The target is a DNA-binding MarR family transcriptional regulator from Frigoribacterium: MTTPTLSTRPRHMTRSNTAPDPTPAAAPSLDGGAGHDAGVGPDSVTGFMQAFGVAQMRAETLMKIVAADHGIGVSDLRALYFVHGGTDVTPRELAAYLDLSSGSVTSLVDRMTDAGFLDRAAHPSDRRSSVLVIAPDGVALIEGEIGYYLEVFDGLASRPELAVVTTALAELATSMTRHAAARSAGTSSASA

The starting design is an 86-residue minibinder: MSAEEVYRLFNRQAYIIMKLFIKVYTRRLEKYKDDPEARELLERLEEMRKLVEEAEREEGDEDVVLELEKRLAPVLIDTARFLRRQ

Predicted starting complex, target first:
Amino acid sequence: MTTPTLSTRPRHMTRSNTAPDPTPAAAPSLDGGAGHDAGVGPDSVTGFMQAFGVAQMRAETLMKIVAADHGIGVSDLRALYFVHGGTDVTPRELAAYLDLSSGSVTSLVDRMTDAGFLDRAAHPSDRRSSVLVIAPDGVALIEGEIGYYLEVFDGLASRPELAVVTTALAELATSMTRHAAARSAGTSSASA
Amino acid sequence: MSAEEVYRLFNRQAYIIMKLFIKVYTRRLEKYKDDPEARELLERLEEMRKLVEEAEREEGDEDVVLELEKRLAPVLIDTARFLRRQ
Repeated sequence: MTTPTLSTRPRHMTRSNTAPDPTPAAAPSLDGGAGHDAGVGPDSVTGFMQAFGVAQMRAETLMKIVAADHGIGVSDLRALYFVHGGTDVTPRELAAYLDLSSGSVTSLVDRMTDAGFLDRAAHPSDRRSSVLVIAPDGVALIEGEIGYYLEVFDGLASRPELAVVTTALAELATSMTRHAAARSAGTSSASA
Repeated sequence: MSAEEVYRLFNRQAYIIMKLFIKVYTRRLEKYKDDPEARELLERLEEMRKLVEEAEREEGDEDVVLELEKRLAPVLIDTARFLRRQ
């Protein structure tokens, strides 16, 4: 059927223009750095990993609080983000995105429709399917909460480091995608 | 999940987030559109919106996503800095 196009292209790292200067400075204090321990000892990656972990846990908790303030669950809130940012989203796609059964998604959509956040529409060319559309109250909820998160981050807006950190996070997210895909391809059913 | 399903899911997440931020910042800048700096930022956001939507339609892979995120980042940062000064 479909050819598994699973491998990503490696990062286009080229070494042709990386000629490190072996003697950049006679500054004596610069050689006191940590050894080149692969995966051992403290380094800037370990500190970043710890900070990322705290931020991740804080973001998860904050999302639960935000959802509860609107009288919905976290999966309900994630559904609104997905439908609002997506195009012609079907309940099947939503179920796959949320990692929920079709029955659970049906219950979610019913609940969100009753609350005025989502609507169903018939697909014009396939009567066996429907699409989910965000209702006006759902738009107000999601765009208001994005505005709230912008205020949460506002204190960082003037930091000169922000461009570098943003790029690093994007590269980390791509690395996580690549590693998750590799792990899923290699996952054995022997884990039980 | 298969590896293909992981890539499809994660790339979709990235496109959704990029579009949401472009929408929100575009709306916030509109009240300052008489300011030449705000107009330049609006043009940069519109250019990014078109690139993201085209990449999404062409099902761009994670390398395309990363390139777009890197190009969008300075626009978002510059916009946030402009808005903070207002």

Two binder helices cover the site. Helix 1 runs from target T177 and A181, past Y97 and F82, to E143 and L150. Helix 3 follows the target from A157 to R178. The structures and outcomes described here are all computed, and none has been measured in an experiment.

## Variant 1: Y7R, R28F, L66A

Problem: Binder Y7 rests on target T177, R178 and A181, binder R28 grazes target L150, and binder L66 sits against target A170, E171 and T174. What happens with Y7R, R28F and L66A?

Solution: The variant ties by the score, so the start remains the running best. R7 keeps only target A181, F28 brushes target E143, G147 and L150, and A66 just reaches target T174. The lost packing may matter little, or the mutations may offset one another.

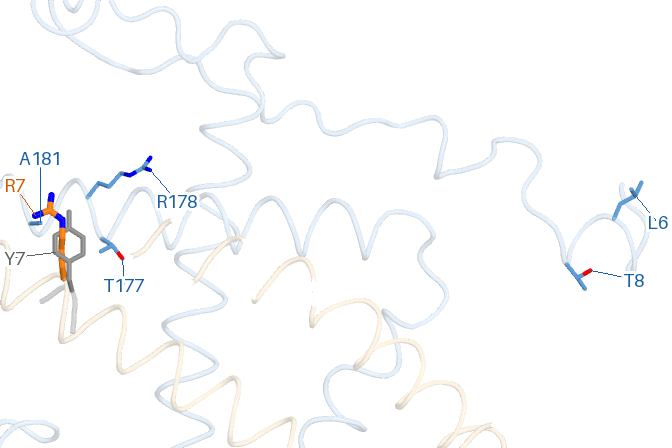
Y7R near target T177, R178 and A181, with the old side chain gray, the new one orange and target residues blue. In every panel, a dashed line is a polar contact in that particular model; the text counts only contacts that most of the models share.

## Variant 2: L66N

Problem: L66N alone puts a polar amide where leucine meets target A170, E171 and T174. Does it matter?

Solution: The score hardly moves, and the mutation is dropped. N66 only skims target T174, and binder E69 and K70 lose packing, while binder E56 gains a hydrogen bond to target T87. Leucine seems dispensable here.

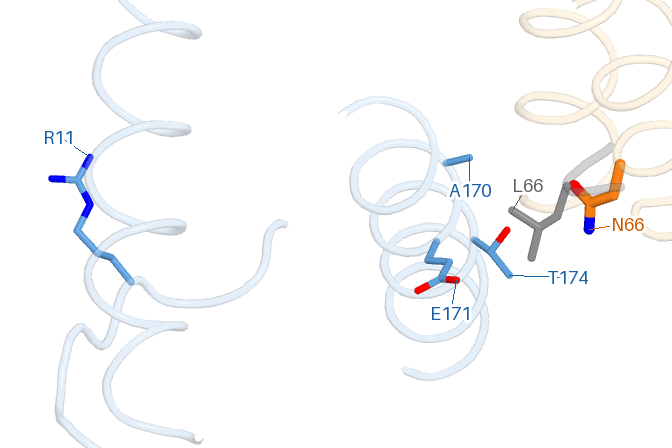
L66N beside target A170, E171 and T174.

## Variant 3: Y7W, R12E, I77K

Problem: Y7W enlarges the ring on target T177, R178 and A181. R12E reverses a charge beside target F82, and I77K adds one at target L162 and A163. How does the trio fare?

Solution: It is inferior by the score. W7 keeps the tyrosine's partners, but E12 and K77 make no lasting target contact. Lysine probably suits that nonpolar patch poorly, though the blame could be shared.

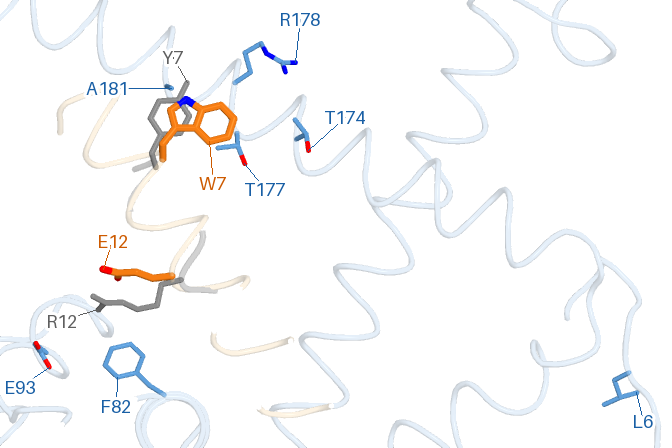
Y7W and R12E with target F82, E93, T177, R178 and A181.

## Variant 4: L9V, R81A

Problem: Binder L9 leans on target Y97, and binder R81 hydrogen-bonds to the backbone of target A157 and R159. What does trimming both, with L9V and R81A, do?

Solution: The score is about level, and the start stays. Both positions let go of the target, and binder Q13 loses target Y97 too. Neither original side chain appears essential.

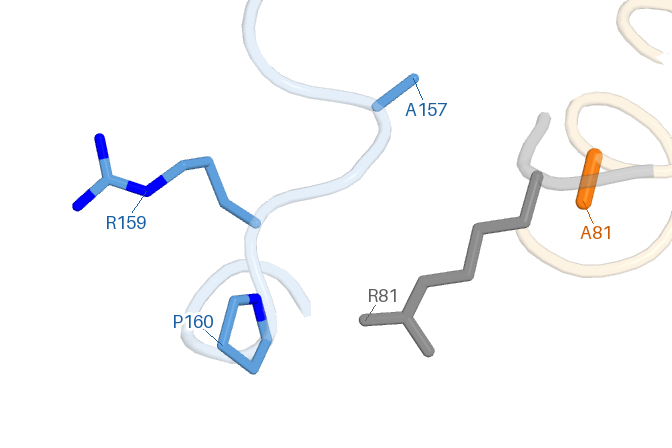
R81A near target A157, R159 and P160.

## Variant 5: I16V, L66A, E69Q

Problem: I16V shortens a side chain on target F82 and G85, L66A shortens one on target A170, E171 and T174, and E69Q removes a charge beside target A170. What follows?

Solution: Another tie by the score, and nothing is kept. The binder shifts, with V16 holding its partners while A66, Q69 and neighboring K70 lose theirs. This stretch of helix 3 again looks tolerant.

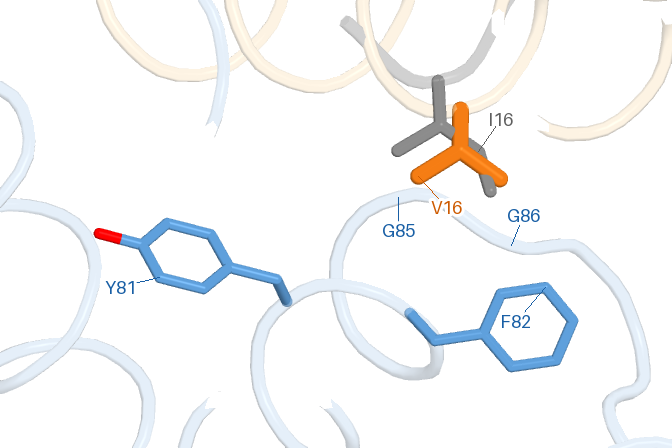
I16V beside target Y81, F82, G85 and G86.

## Variant 6: Q13W, E62R, L66M

Problem: Binder Q13 touches target Y97, while binder E62 and L66 share target T174. What comes of Q13W, E62R and L66M?

Solution: By the score, the result is inferior to the start. W13 still meets target Y97, but R62 and M66 only graze target T174. Similar losses at binder position 66 are tolerated in earlier variants, so suspicion falls on the tryptophan's bulk or the new positive charge near target R178.

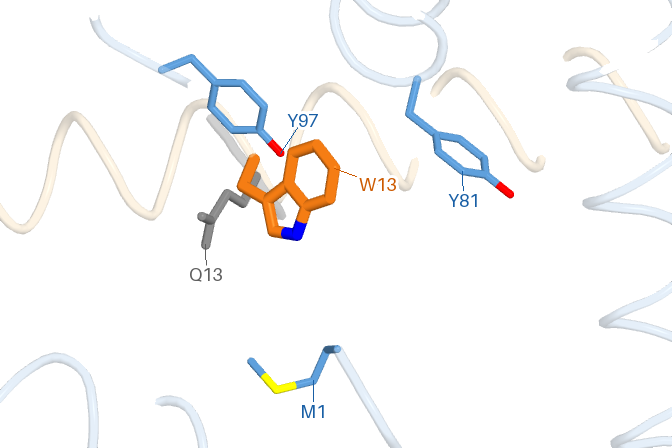
Q13W with target Y81 and Y97.

## Variant 7: F10L

Problem: Binder F10 lies against target T177 and A180. How does F10L, a smaller but still hydrophobic choice, compare?

Solution: It is superior by the score and becomes the running best. L10 keeps target T177 and gives up A180, while binder E62 gains packing against target R178. This mutation earns the credit alone, perhaps because leucine lets the helices settle together more comfortably.

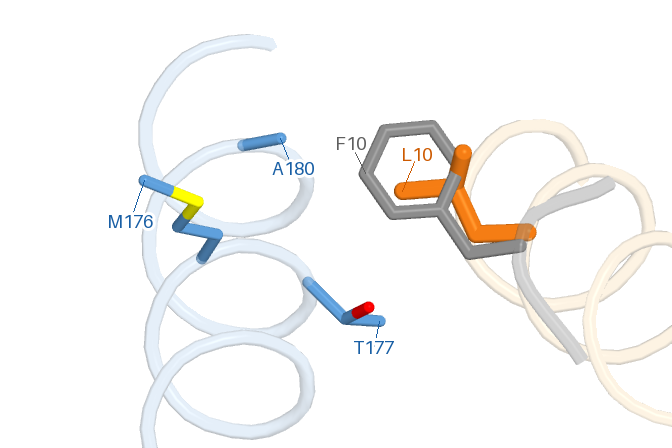
F10L beside target M176, T177 and A180.

## Variant 8: K23Y, R81Y

Problem: Binder K23 hydrogen-bonds to the backbone of target H84, and binder R81 now lightly touches target A157 and R159. What do K23Y and R81Y bring?

Solution: The pair proves inferior to the running best by the score. Binder Y23 hydrogen-bonds to target E143 instead, and binder Y81 to the backbone of target A157. Since an earlier variant tolerates losing R81, the missing bond to target H84 is a plausible cause, though either ring could fit poorly.

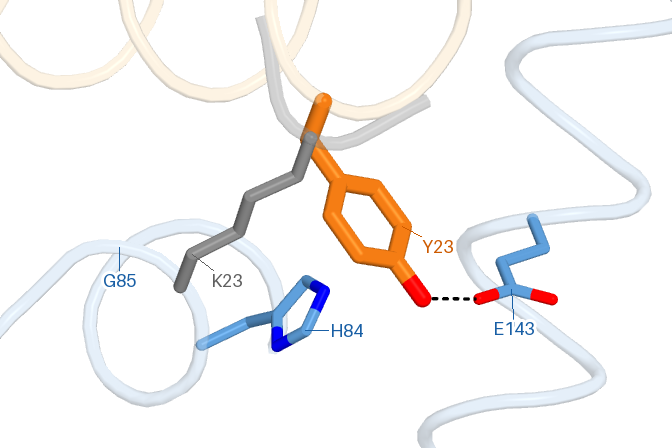
K23Y near target H84, G85 and E143.

## Variant 9: R28F, E62I

Problem: Binder R28 rests on target L150. Binder E62 touches target T174 and forms a salt bridge with target R178. What if R28F and E62I make both hydrophobic?

Solution: The score rates this variant superior, and both mutations join F10L. F28 spreads over target E143, G147 and L150, while I62 meets target T174 and T177. Glycine leaves room for a ring and threonine offers a methyl group, so nonpolar packing may outweigh the lost salt bridge. Neither mutation is tested alone.

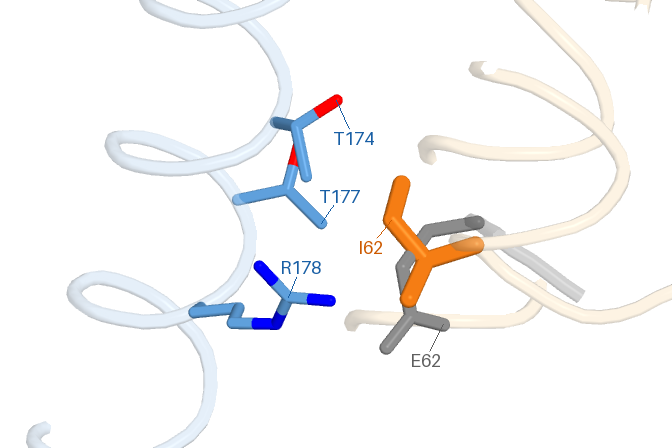
E62I with target T174, T177 and R178.

## Variant 10: A73K, A80F

Problem: Binder A73 sits against target T166, and binder A80 just reaches target L150. What is the effect of enlarging both with A73K and A80F?

Solution: The variant is far inferior by the score. The binder moves, K73 only skims target T166 and T167, and F80 lands on target A157. Helix 1 loses some contacts and gains others. One or both larger side chains probably disturb the seating of helix 3.

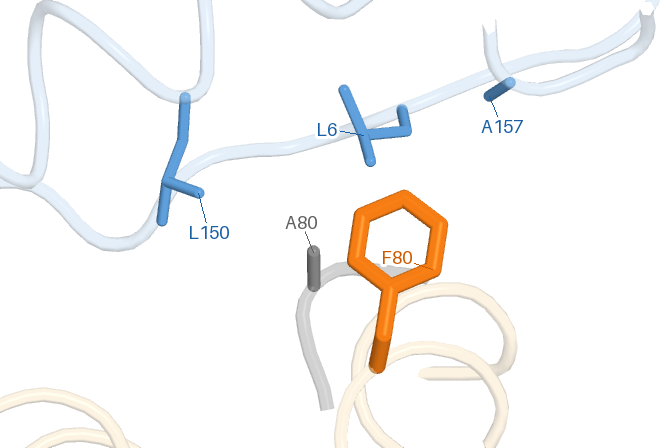
A80F near target L150 and A157.

## Variant 11: A3Y, Q13N

Problem: A3Y places a ring where alanine meets target A181, and Q13N shortens the amide on target Y97. Which way does the score go?

Solution: This design comes out inferior. Y3 reaches target A181 and A182, and N13 keeps target Y97, but binder Y7 loses target T177, R178 and A181. The new ring may displace its neighbor, although Q13N could contribute.

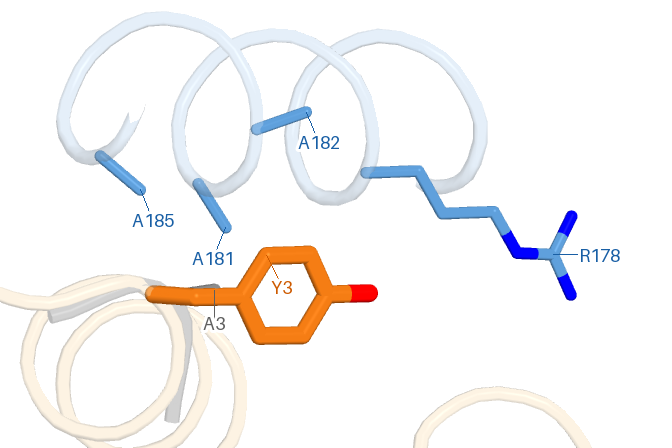
A3Y beside target R178, A181, A182 and A185.

## Variant 12: L9R, I16A

Problem: Binder L9 now has no stable target partner, while binder I16 covers target F82, G85 and G86. How do L9R and I16A perform?

Solution: Together they are superior by the score, and both carry forward. R9 brushes target A96, and A16 keeps only target F82. The contacts alone do not explain the gain, though a small residue may fit more easily near the target's backbone.

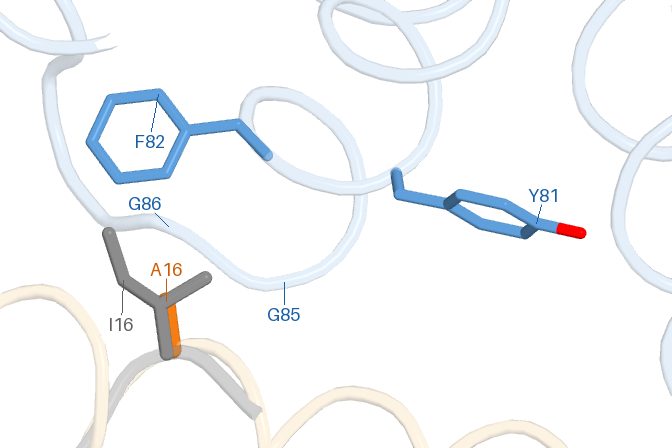
I16A with target Y81, F82, G85 and G86.

## Variant 13: A16L, R27N

Problem: Binder A16 touches target F82, and binder R27 forms a salt bridge with target E143. What changes with A16L and R27N?

Solution: The score marks the variant inferior. L16 adds target G85 and Y97, and N27 replaces the salt bridge with a hydrogen bond. Renewed crowding, the lost charge pair or both could be responsible.

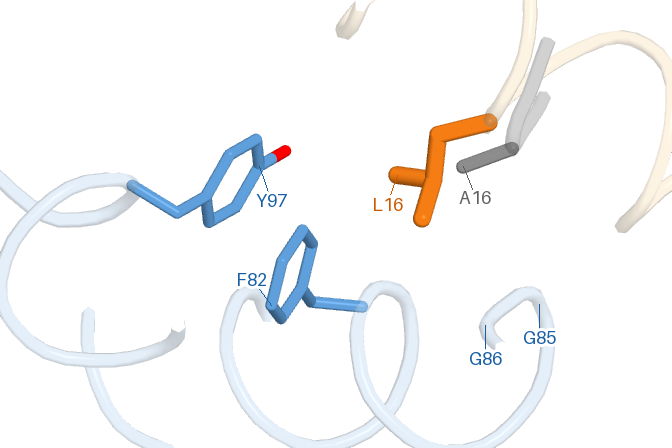
A16L near target F82, G85, G86 and Y97.

## Variant 14: S2R, L20Y

Problem: Binder S2, just before helix 1, grazes target S184 and S188. Binder L20 nestles among target Y81, H84 and I146. Where do S2R and L20Y lead?

Solution: To an inferior design by the score. R2 finds no steady partner, and Y20 trades target Y81 and I146 for G85 and I142. Binder V24 and F28 also lose some packing, suggesting that tyrosine is too large here, though its effect is not isolated.

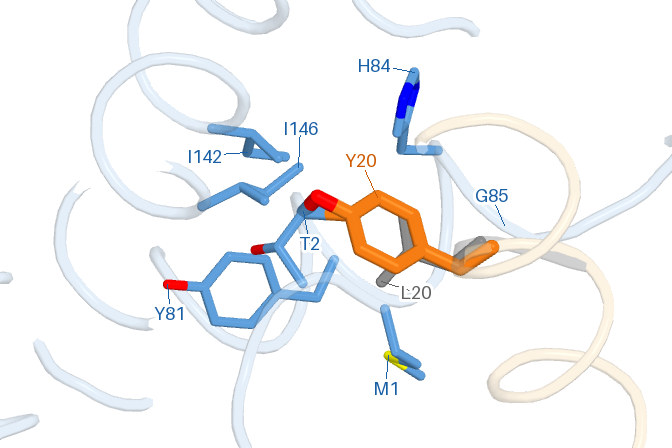
L20Y among target Y81, H84, G85, I142 and I146.

## Variant 15: K19G, Y25F, E69Q

Problem: Binder K19 touches target G85 and hydrogen-bonds to target T87. Binder Y25 lies on target L150, and binder E69 on target A170. What results from K19G, Y25F and E69Q?

Solution: Superior by the score, this variant becomes the running best. F25 and Q69 keep their partners, G19 barely reaches target G85, and binder L20 loses target I146. Binder E56, in helix 2, now hydrogen-bonds to the backbone and side chain of target T87. Removing lysine may open that route, but the credit cannot be divided.

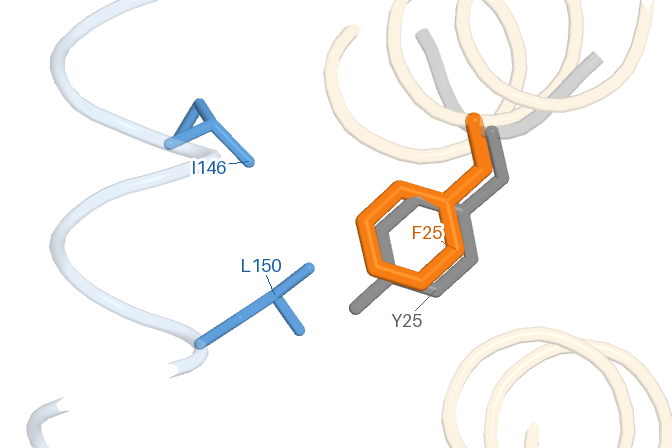
Y25F beside target I146 and L150.

## What this target wants

The overall best is variant 15, far superior to the start by the score, with a confidently predicted interface. It carries L9R, F10L, I16A, K19G, Y25F, R28F, E62I and E69Q.

Its sequence is: MSAEEVYRRLNRQAYAIMGLFIKVFTRFLEKYKDDPEARELLERLEEMRKLVEEAEREEGDIDVVLELQKRLAPVLIDTARFLRRQ

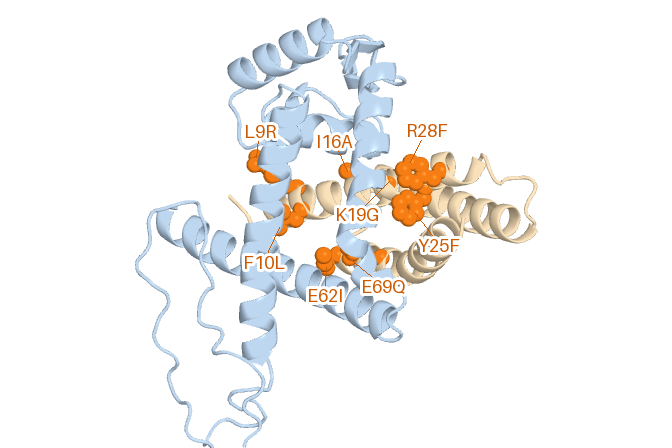
The final complex, with the target pale blue, the binder pale orange and side chains that differ from the start as orange spheres.

The predictions favor nonpolar side chains sized to their sites: binder L10 and I62 at target T177, L20 at target Y81 and H84, F25 and F28 around target L150, and I77 at target L162 and A163. They also favor small residues at binder positions 16 and 19, facing target F82 and G85. Of the retained mutations, only F10L is tested alone.

Polar contacts complete the modelled interface. Binder R12 pairs with target E93, binder R27 with target E143, binder K23 with the backbone of target H84, and binder E56 with target T87. Binder positions 66 and 69 appear forgiving.

The predictions disfavor variants that put a charge at binder position 77, reverse one at 12 or 62, or add bulk at 3, 13, 16 or 20. Above all, they argue against enlarging A73 and A80 together.